The starting design is a nanobody modelled against an acyl carrier protein from Cyanobacteriota.

Target: MTQDPPNNTTNKSHHTAEEIQLWLLSNIATQMGIEPDEIDIREPLDTYGLDSVQAIILIKKAEKLLGFKLSPMLLWHYPTIASLAERLAEELATSESETFQI

Starting design: EVQLLESGGGEVQPGGSLRLSCAASGFTFSEYIMSWYRQAPGKQREWVSEIEPDGSTFYAESVKGRFTISRDNAKNTLYLQMSSLRAEDTAVYYCAKLVVDEDRYGPDHWGQGTLVTVKP

In silico complex, binder last:
């Protein structure tokens, strides 16, 4: 447990849906070569030309960010940034709960 | 030809249990992601659960902790054990074969569905 709450430590251990949403927006914009303000977080990502290869690349980046395995079908199930961010936050919460079995 | 045949649906009281089965043929079952979907009257078909070739499982949040997906590769059969059933689980449940390749991403083939009714 950390007793000193520096500005950045708490943010790193708490990936909220909003924080994940911002991460997704930045990474998708970079991956697609478009500006973040061109992306509507409620539009299906295939609207912007994201195909299955790009979906798998994004999922692998998210796995590295979050530290656990994700479904390769995740963007089929949650095709918008908003829905995907909410799902990833739920997955993170479940992962943390399972590690506290002792 | 790919065929998926669901069974095991029926009527059940709230809090009850059912086990759904999906018999698969026409493809190498063990190599594919298999999944369950459901469609309630007047609603869009929604994803419920999936199981990977390596045995990894994933669940929609609404069923997590209540449903268990499994597969028997020797029998080419997919299962869904449902427990703590609620009225909102009433739907036609579909078995699906999922694909991930350069040209396809999502359900490739569907079963005909099996009806689950949870009585109020």
């Amino acid at each position: 447990m950390t007793q000193d709450p520096p500005n950045n430590t708490t943010n790193k251990s708490h990936h909220t849906a909003e924080e994940i949403q911002l991460w997704l927006l930045s990474n998708i914009a970079t991956q697609m070569g478009i500006e973040p303000d061109e992306i509507d977080i409620r539009e299906p990502l295939d609207t912007y030309g994201l195909d299955s290869v790009q979906a798998i690349i994004l999922i692998k980046k998210a796995e590295k960010l979050l530290g656990f395995k994700l479904s390769p079908m995740l963007l089929w199930h949650y095709p918008t940034i908003a829905s995907l961010a909410e799902r990833l936050a739920e997955e993170l919460a479940t992962s943390e709960s399972e590690t506290f079995q002792i | 030809e790919v065929q998926l045949l669901e069974s095991g649906g029926g009527e059940v009281q709230p809090g009850g249990s059912l086990r759904l089965s999906c018999a698969a043929s026409g493809f190498t079952f063990s190599e594919y992601i298999m999944s369950w979907y459901r469609q309630a009257p007047g609603k869009q078909r929604e994803w419920v659960s999936e199981i990977e070739p390596d045995g990894s499982t994933f669940y929609a949040e609404s069923v997590k902790g209540r449903f268990t997906i499994s597969r028997d590769n020797a029998k080419n059969t997919l299962y869904l054990q449902m427990s703590s059933l609620r009225a909102e689980d009433t739907a036609v449940y579909y078995c699906a074969k999922l694909v991930v390749d350069e040209d396809r991403y999502g359900p490739d083939h569907w079963g005909q569905g099996t009806l689950v009714t949870v009585k109020p």

Each chain is numbered sequentially, without an antibody scheme, and residues belong to the binder unless marked as the target's. All structures and binding outcomes here are computer predictions, not measurements.

Ile33 of CDR1, Glu50 of CDR2 and Leu98, Val100 and Tyr105 of CDR3 gather around target Met73. CDR2 also follows the target loop from Lys69 to Pro72, while framework residues Tyr37 and Trp47 hydrogen-bond to target Trp76 and His77, respectively. This is the first working design.

Leu98 in CDR3 rests against target Met73. What does Leu98→Ile do?

Prediction: Computed binding drops sharply, and no reliable complex emerges. The two side chains are isomers, so branching next to the backbone is the likely problem.

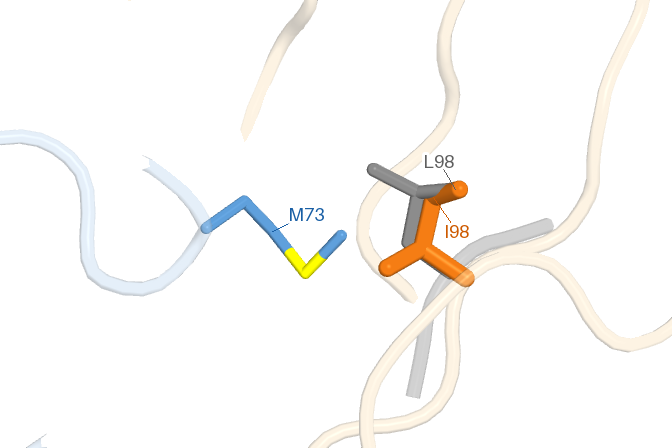
Leu98→Ile beside target Met73, with the old side chain gray, the new one orange and target residues blue. Throughout, dashed lines are the polar contacts of just the one model drawn; the text goes by what most predictions agree on, which may be fewer bonds.

Phe58 in CDR2 lies on target Leu70 and Ser71. Tyr105 contacts target Ser52, Ala55, Met73, Leu75 and Trp76, and hydrogen-bonds to the target backbone at Pro72 and Leu75. How does Phe58→Gln with Tyr105→Trp fare?

Prediction: The pair is strongly disfavored, with no dependable pose. Glutamine gives up a ring and tryptophan lacks the hydroxyl; either could be responsible.

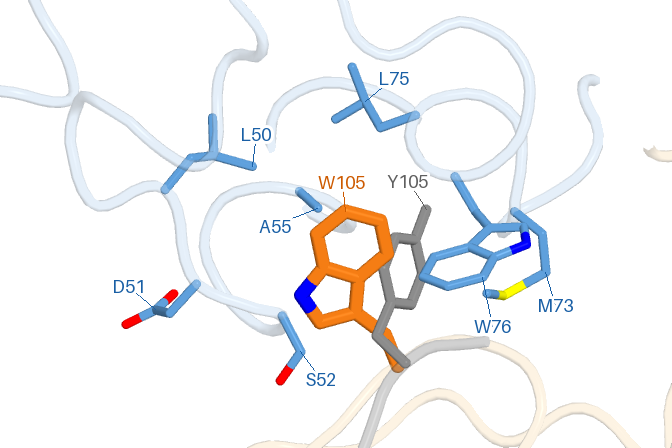
Tyr105→Trp among target Ser52, Ala55, Met73, Leu75 and Trp76.

Leu98 meets target Met73, and Gly106 in CDR3 grazes target Met73 and Trp76. What follows from Leu98→Arg with Gly106→Ser?

Prediction: The design is predicted to bind far worse, and its placement is uncertain. A charge beside methionine may be costly, or the loop may need glycine's flexibility.

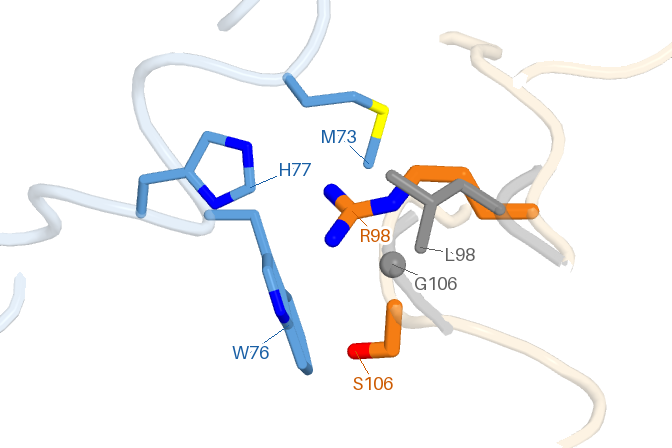
Leu98→Arg and Gly106→Ser overlaid on the earlier pose, near target Met73, Trp76 and His77.

Phe58 covers target Leu70 and Ser71, while Val100 touches target Ile56 and Met73. What about Phe58→Tyr with Val100→Ile?

Prediction: Computed binding goes up, and both mutations enter the working design. Tyr58 keeps the same partners, Ile100 also reaches target Pro72, and Glu50 gains packing against target His77. The extra carbon of isoleucine may fill a nonpolar gap, though neither mutation can be credited alone.

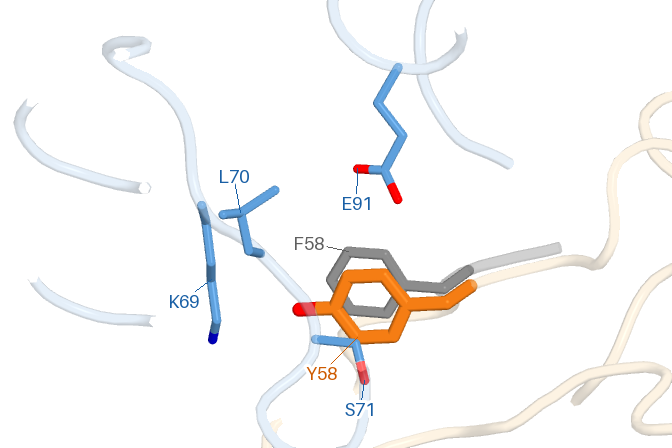
Phe58→Tyr beside target Lys69, Leu70 and Ser71.

Glu52 in CDR2 now forms a salt bridge with target Lys69 and touches target Pro72. Tyr105 spans the target from Ser52 to Trp76. How does Glu52→Arg with Tyr105→Ile compare?

Prediction: It is predicted to be very damaging, leaving no trustworthy pose. Arginine may repel the lysine, and isoleucine cannot supply tyrosine's hydrogen bonds.

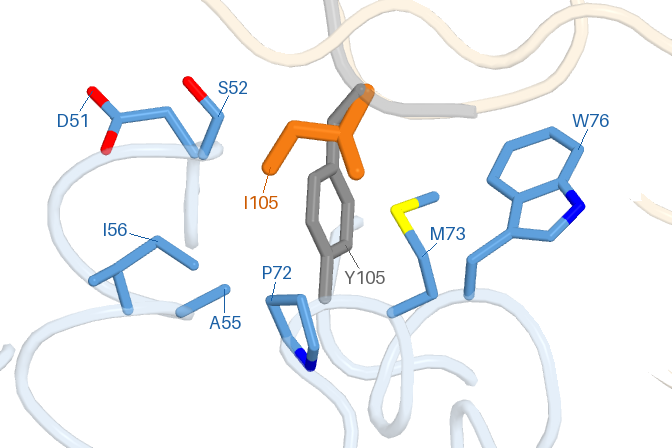
Tyr105→Ile overlaid on the earlier pose, near target Ser52, Pro72, Met73 and Trp76.

Tyr58 lies on target Leu70 and Ser71, and Tyr105 bonds to the target backbone. What if Tyr58→Phe accompanies Tyr105→Ile?

Prediction: Computed binding falls steeply, without a settled complex. Phenylalanine was accommodated in the starting design, so suspicion leans toward Ile105, but the pair cannot prove it.

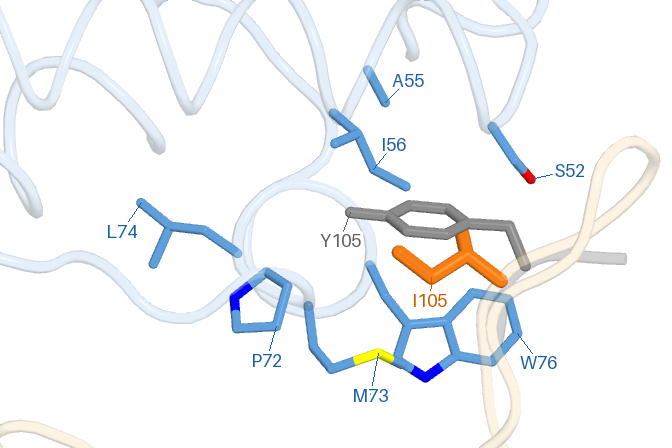
Tyr105→Ile with target Ser52, Ala55, Met73 and Trp76.

Tyr59 in CDR2 hydrogen-bonds through its backbone to target Arg87; Asp103 in CDR3 has no lasting target contact. What do Tyr59→Trp and Asp103→Asn do?

Prediction: They are predicted to strengthen binding and are carried forward. Trp59 keeps the backbone bond, and Asn103 still has no steady partner. Framework Lys64 loses its close approach to the like-charged target Arg87 and hydrogen-bonds to target Thr94, so the benefit may be indirect.

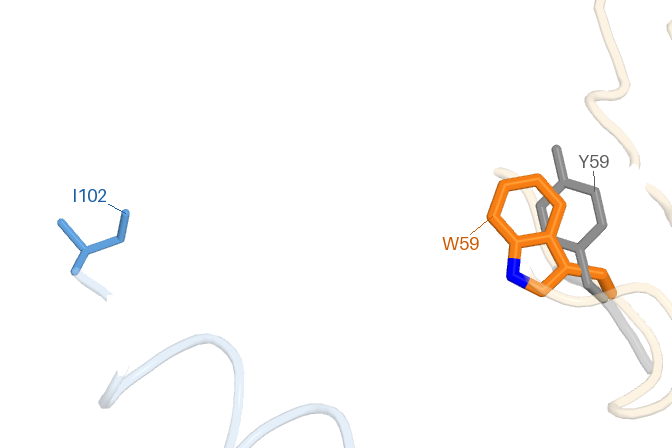
Tyr59→Trp with target Ile102.

Leu98 still sits against target Met73. How does Leu98→Met fare?

Prediction: The calculation favors it, and Met98 joins the working design. It retains that contact, while Ile33 gains one with target Pro72. A flexible, unbranched side chain probably fits this spot more easily.

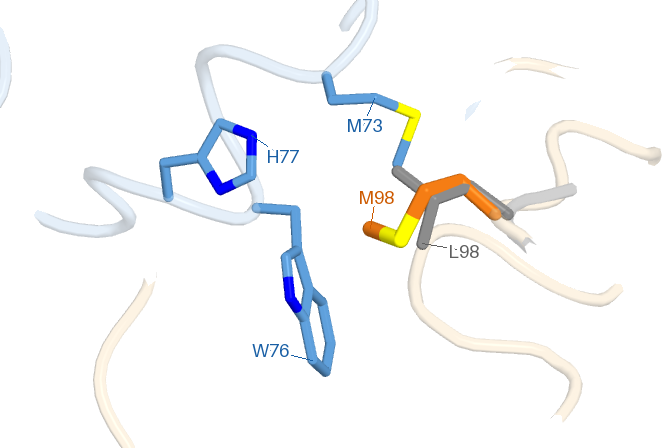
Leu98→Met near target Met73, Trp76 and His77.

Tyr58 contacts target Leu70 and Ser71, and Arg104 in CDR3 brushes target Ser52. What comes of Tyr58→Phe with Arg104→Asn?

Prediction: Much worse binding is predicted, with no reliable placement. The tyrosine hydroxyl or arginine's influence on the loop may matter, but the earlier contacts do not explain so large a loss.

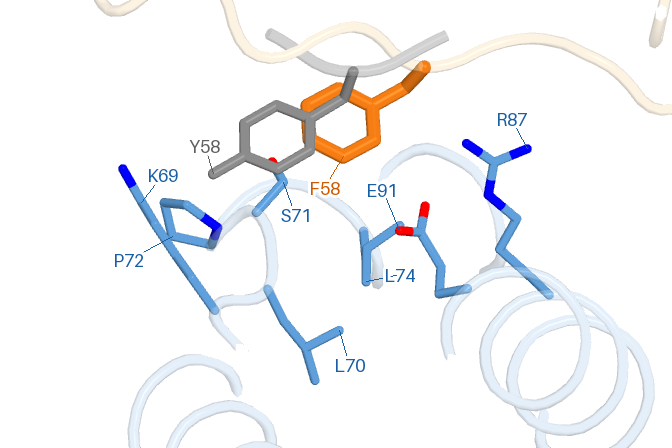
Tyr58→Phe among target Leu70, Ser71, Arg87 and Glu91.

Ile33 presses on target Pro72 and Met73, while Ser56 in CDR2 now only skims target Lys69. What is the effect of Ile33→Thr with Ser56→Thr?

Prediction: Computed binding goes down a long way. Neither threonine holds a steady target contact. Losing isoleucine's nonpolar packing is the likelier cause, although the mutations are not separated.

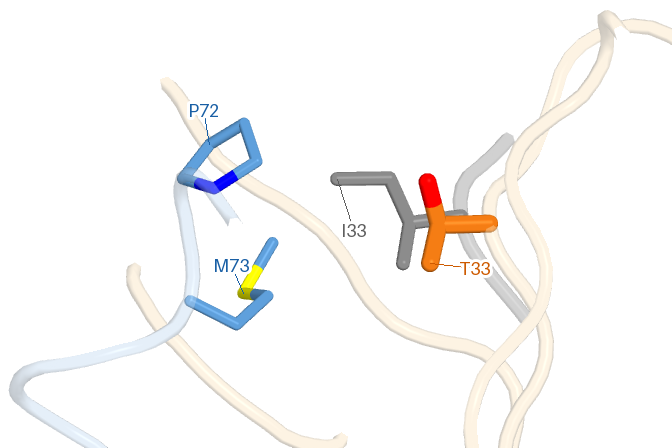
Ile33→Thr beside target Pro72 and Met73.

Tyr58 rests on target Leu70 and Ser71, and Ile100 on target Ile56, Pro72 and Met73. How does Tyr58→Leu with Ile100→His do?

Prediction: The calculation strongly disfavors it and finds no convincing pose. Removing a flat ring could hurt, as could putting polar histidine on a hydrophobic patch.

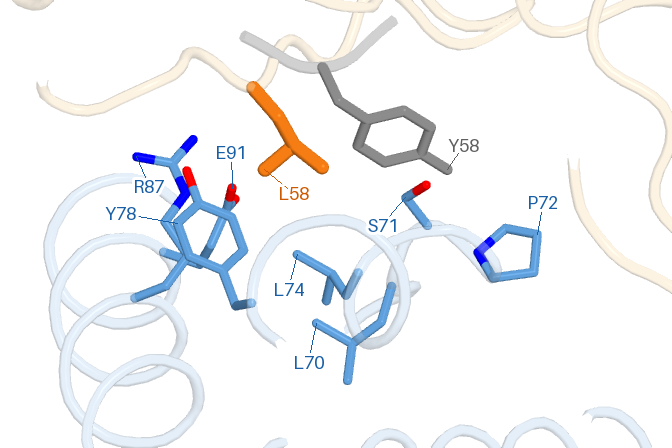
Tyr58→Leu near target Leu70, Ser71 and Pro72.

Glu102 and Arg104 in CDR3 each make only glancing contact with target Ser52. What about Glu102→Leu with Arg104→Asn?

Prediction: This design is predicted to bind worse. Both new residues remain at the fringe, with Leu102 also grazing target Val53. These contacts offer no clear explanation.

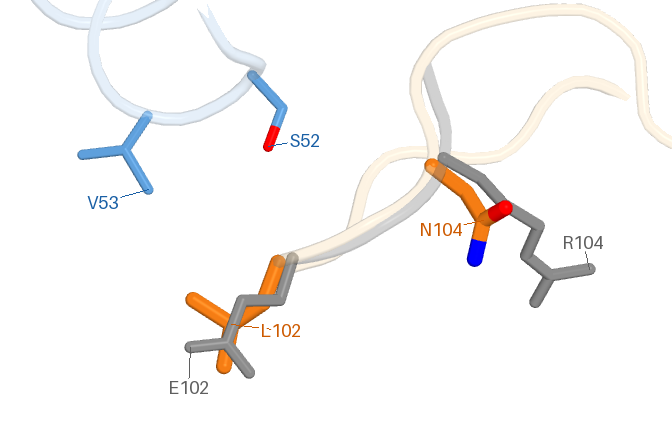
Glu102→Leu and Arg104→Asn near target Ser52 and Val53.

Ile100 nestles among target Ile56, Pro72 and Met73. What does Ile100→Tyr do alone?

Prediction: It is predicted to weaken binding greatly, and the complex is poorly defined. The ring is probably too bulky for a site that accepts valine and isoleucine.

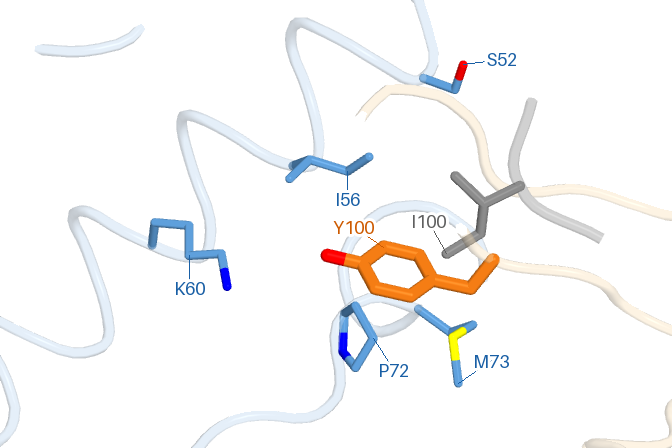
Ile100→Tyr among target Ile56, Lys60, Pro72 and Met73.

Ser56 lightly touches target Lys69, while Tyr105 reaches from the target helix at Ser52 across to Trp76. How does Ser56→Glu with Tyr105→Val compare?

Prediction: Computed binding is far lower. Glu56 lies against target Lys69, but Val105 keeps only target Met73, and Trp47 loses its hydrogen bond to target His77. The lost tyrosine contacts plausibly outweigh any gain.

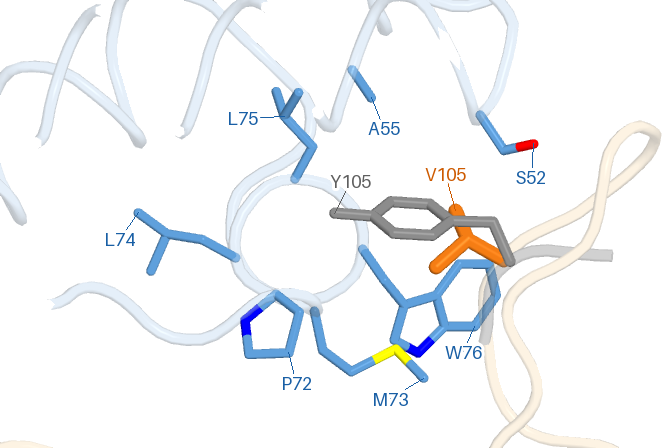
Tyr105→Val with target Ser52, Met73, Leu75 and Trp76.

Met98 leans on target Met73. What follows from Met98→Trp?

Prediction: The mutation is predicted to be highly damaging, with no dependable pose. Alongside the isoleucine result, this suggests a tight space where shape matters as well as hydrophobicity.

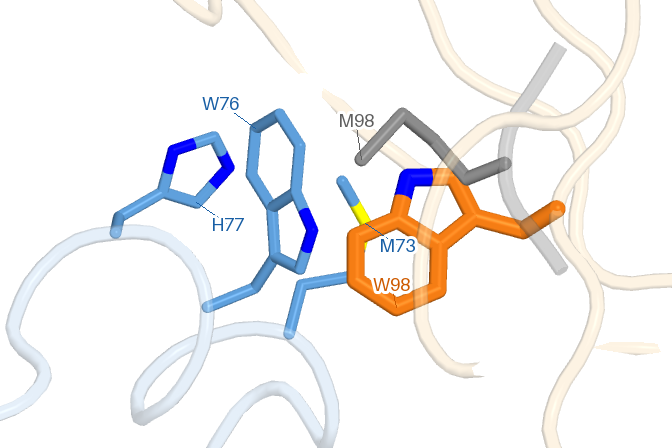
Met98→Trp near target Met73, Trp76 and His77.

Tyr58 meets target Leu70 and Ser71; Ile100 meets target Ile56, Pro72 and Met73. What do Tyr58→Phe and Ile100→Leu do together?

Prediction: They are predicted to weaken binding markedly. Phe58 adds contact with target Lys69, to which Ser56 also hydrogen-bonds. However, Leu100 and Ile33 both lose target Pro72, and Tyr105 loses its bond to the backbone of target Leu75. Moving the branch point at position 100 may unsettle its neighbours, though Phe58 could contribute.

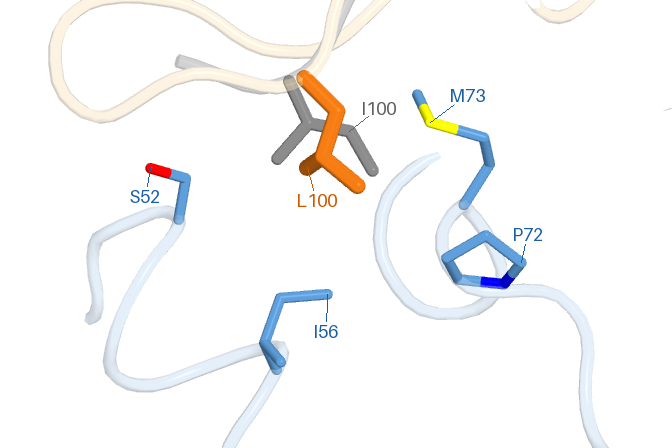
Ile100→Leu among target Ile56, Pro72 and Met73.

Tyr105 contacts target Ser52, Ala55, Met73, Leu75 and Trp76 and bonds to the target backbone. What does Tyr105→Ile do by itself?

Prediction: Computed binding plunges. Ile105 touches only target Ser52 and Met73, and the hydrogen bonds vanish. This mutation alone suffices for a large loss, probably because the site needs tyrosine's reach and hydroxyl.

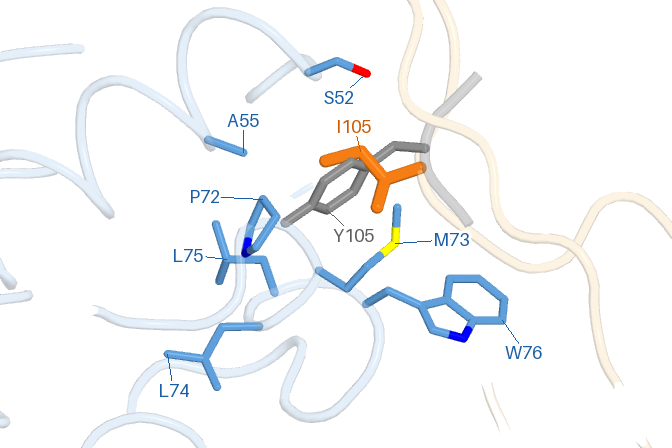
Tyr105→Ile beside target Ser52, Pro72, Met73, Leu75 and Trp76.

Tyr58 covers target Leu70 and Ser71, and Gly106 skims target Met73 and Trp76. How does Tyr58→Gly with Gly106→Ile fare?

Prediction: The pair is heavily disfavored and cannot be placed reliably. One mutation strips away a packing surface, while the other may crowd CDR3.

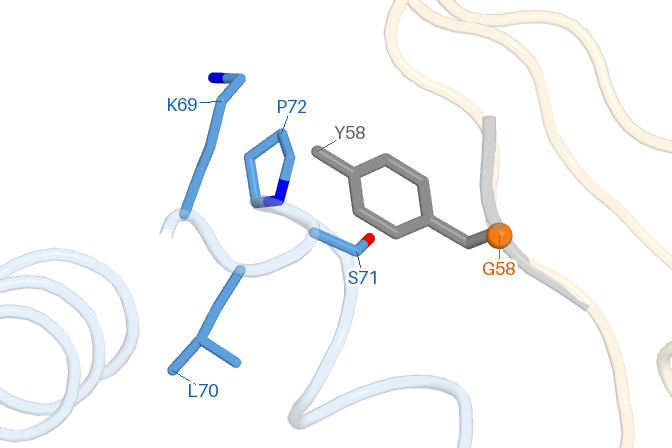
Tyr58→Gly overlaid on the earlier pose, with target Lys69, Leu70, Ser71 and Pro72.

The best design overall carries Phe58→Tyr, Tyr59→Trp, Leu98→Met, Val100→Ile and Asp103→Asn. It is predicted to bind far better than the start, with a confidently modelled interface.

Final design: EVQLLESGGGEVQPGGSLRLSCAASGFTFSEYIMSWYRQAPGKQREWVSEIEPDGSTYWAESVKGRFTISRDNAKNTLYLQMSSLRAEDTAVYYCAKMVIDENRYGPDHWGQGTLVTVKP

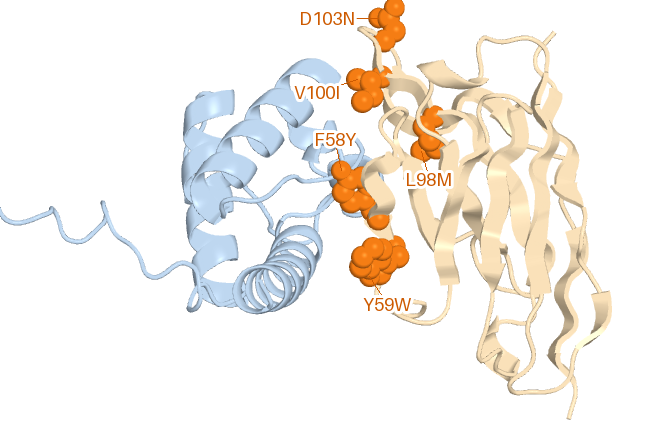
The final complex, with the target pale blue, the binder pale orange and the mutated side chains as orange spheres.

The predictions favor a close nonpolar fit around target Pro72 and Met73: isoleucine at binder positions 33 and 100, flexible methionine at 98, and tyrosine at 105 to combine broad packing with bonds to the target backbone. Around that core, the favored design keeps Tyr58 on target Leu70 and Ser71, Glu52 paired with target Lys69, and hydrogen bonds from Tyr37, Trp47 and Glu50 to target Trp76 or His77. Tyr58 and Ile100 are favored as a pair, as are Trp59 and Asn103.

The predictions argue most directly against isoleucine or tryptophan at 98, a ring as large as tyrosine at 100, and a shorter aliphatic side chain at 105. On the weaker evidence of paired mutations, they also discourage making position 33 polar or replacing Tyr58, Arg104 or Gly106.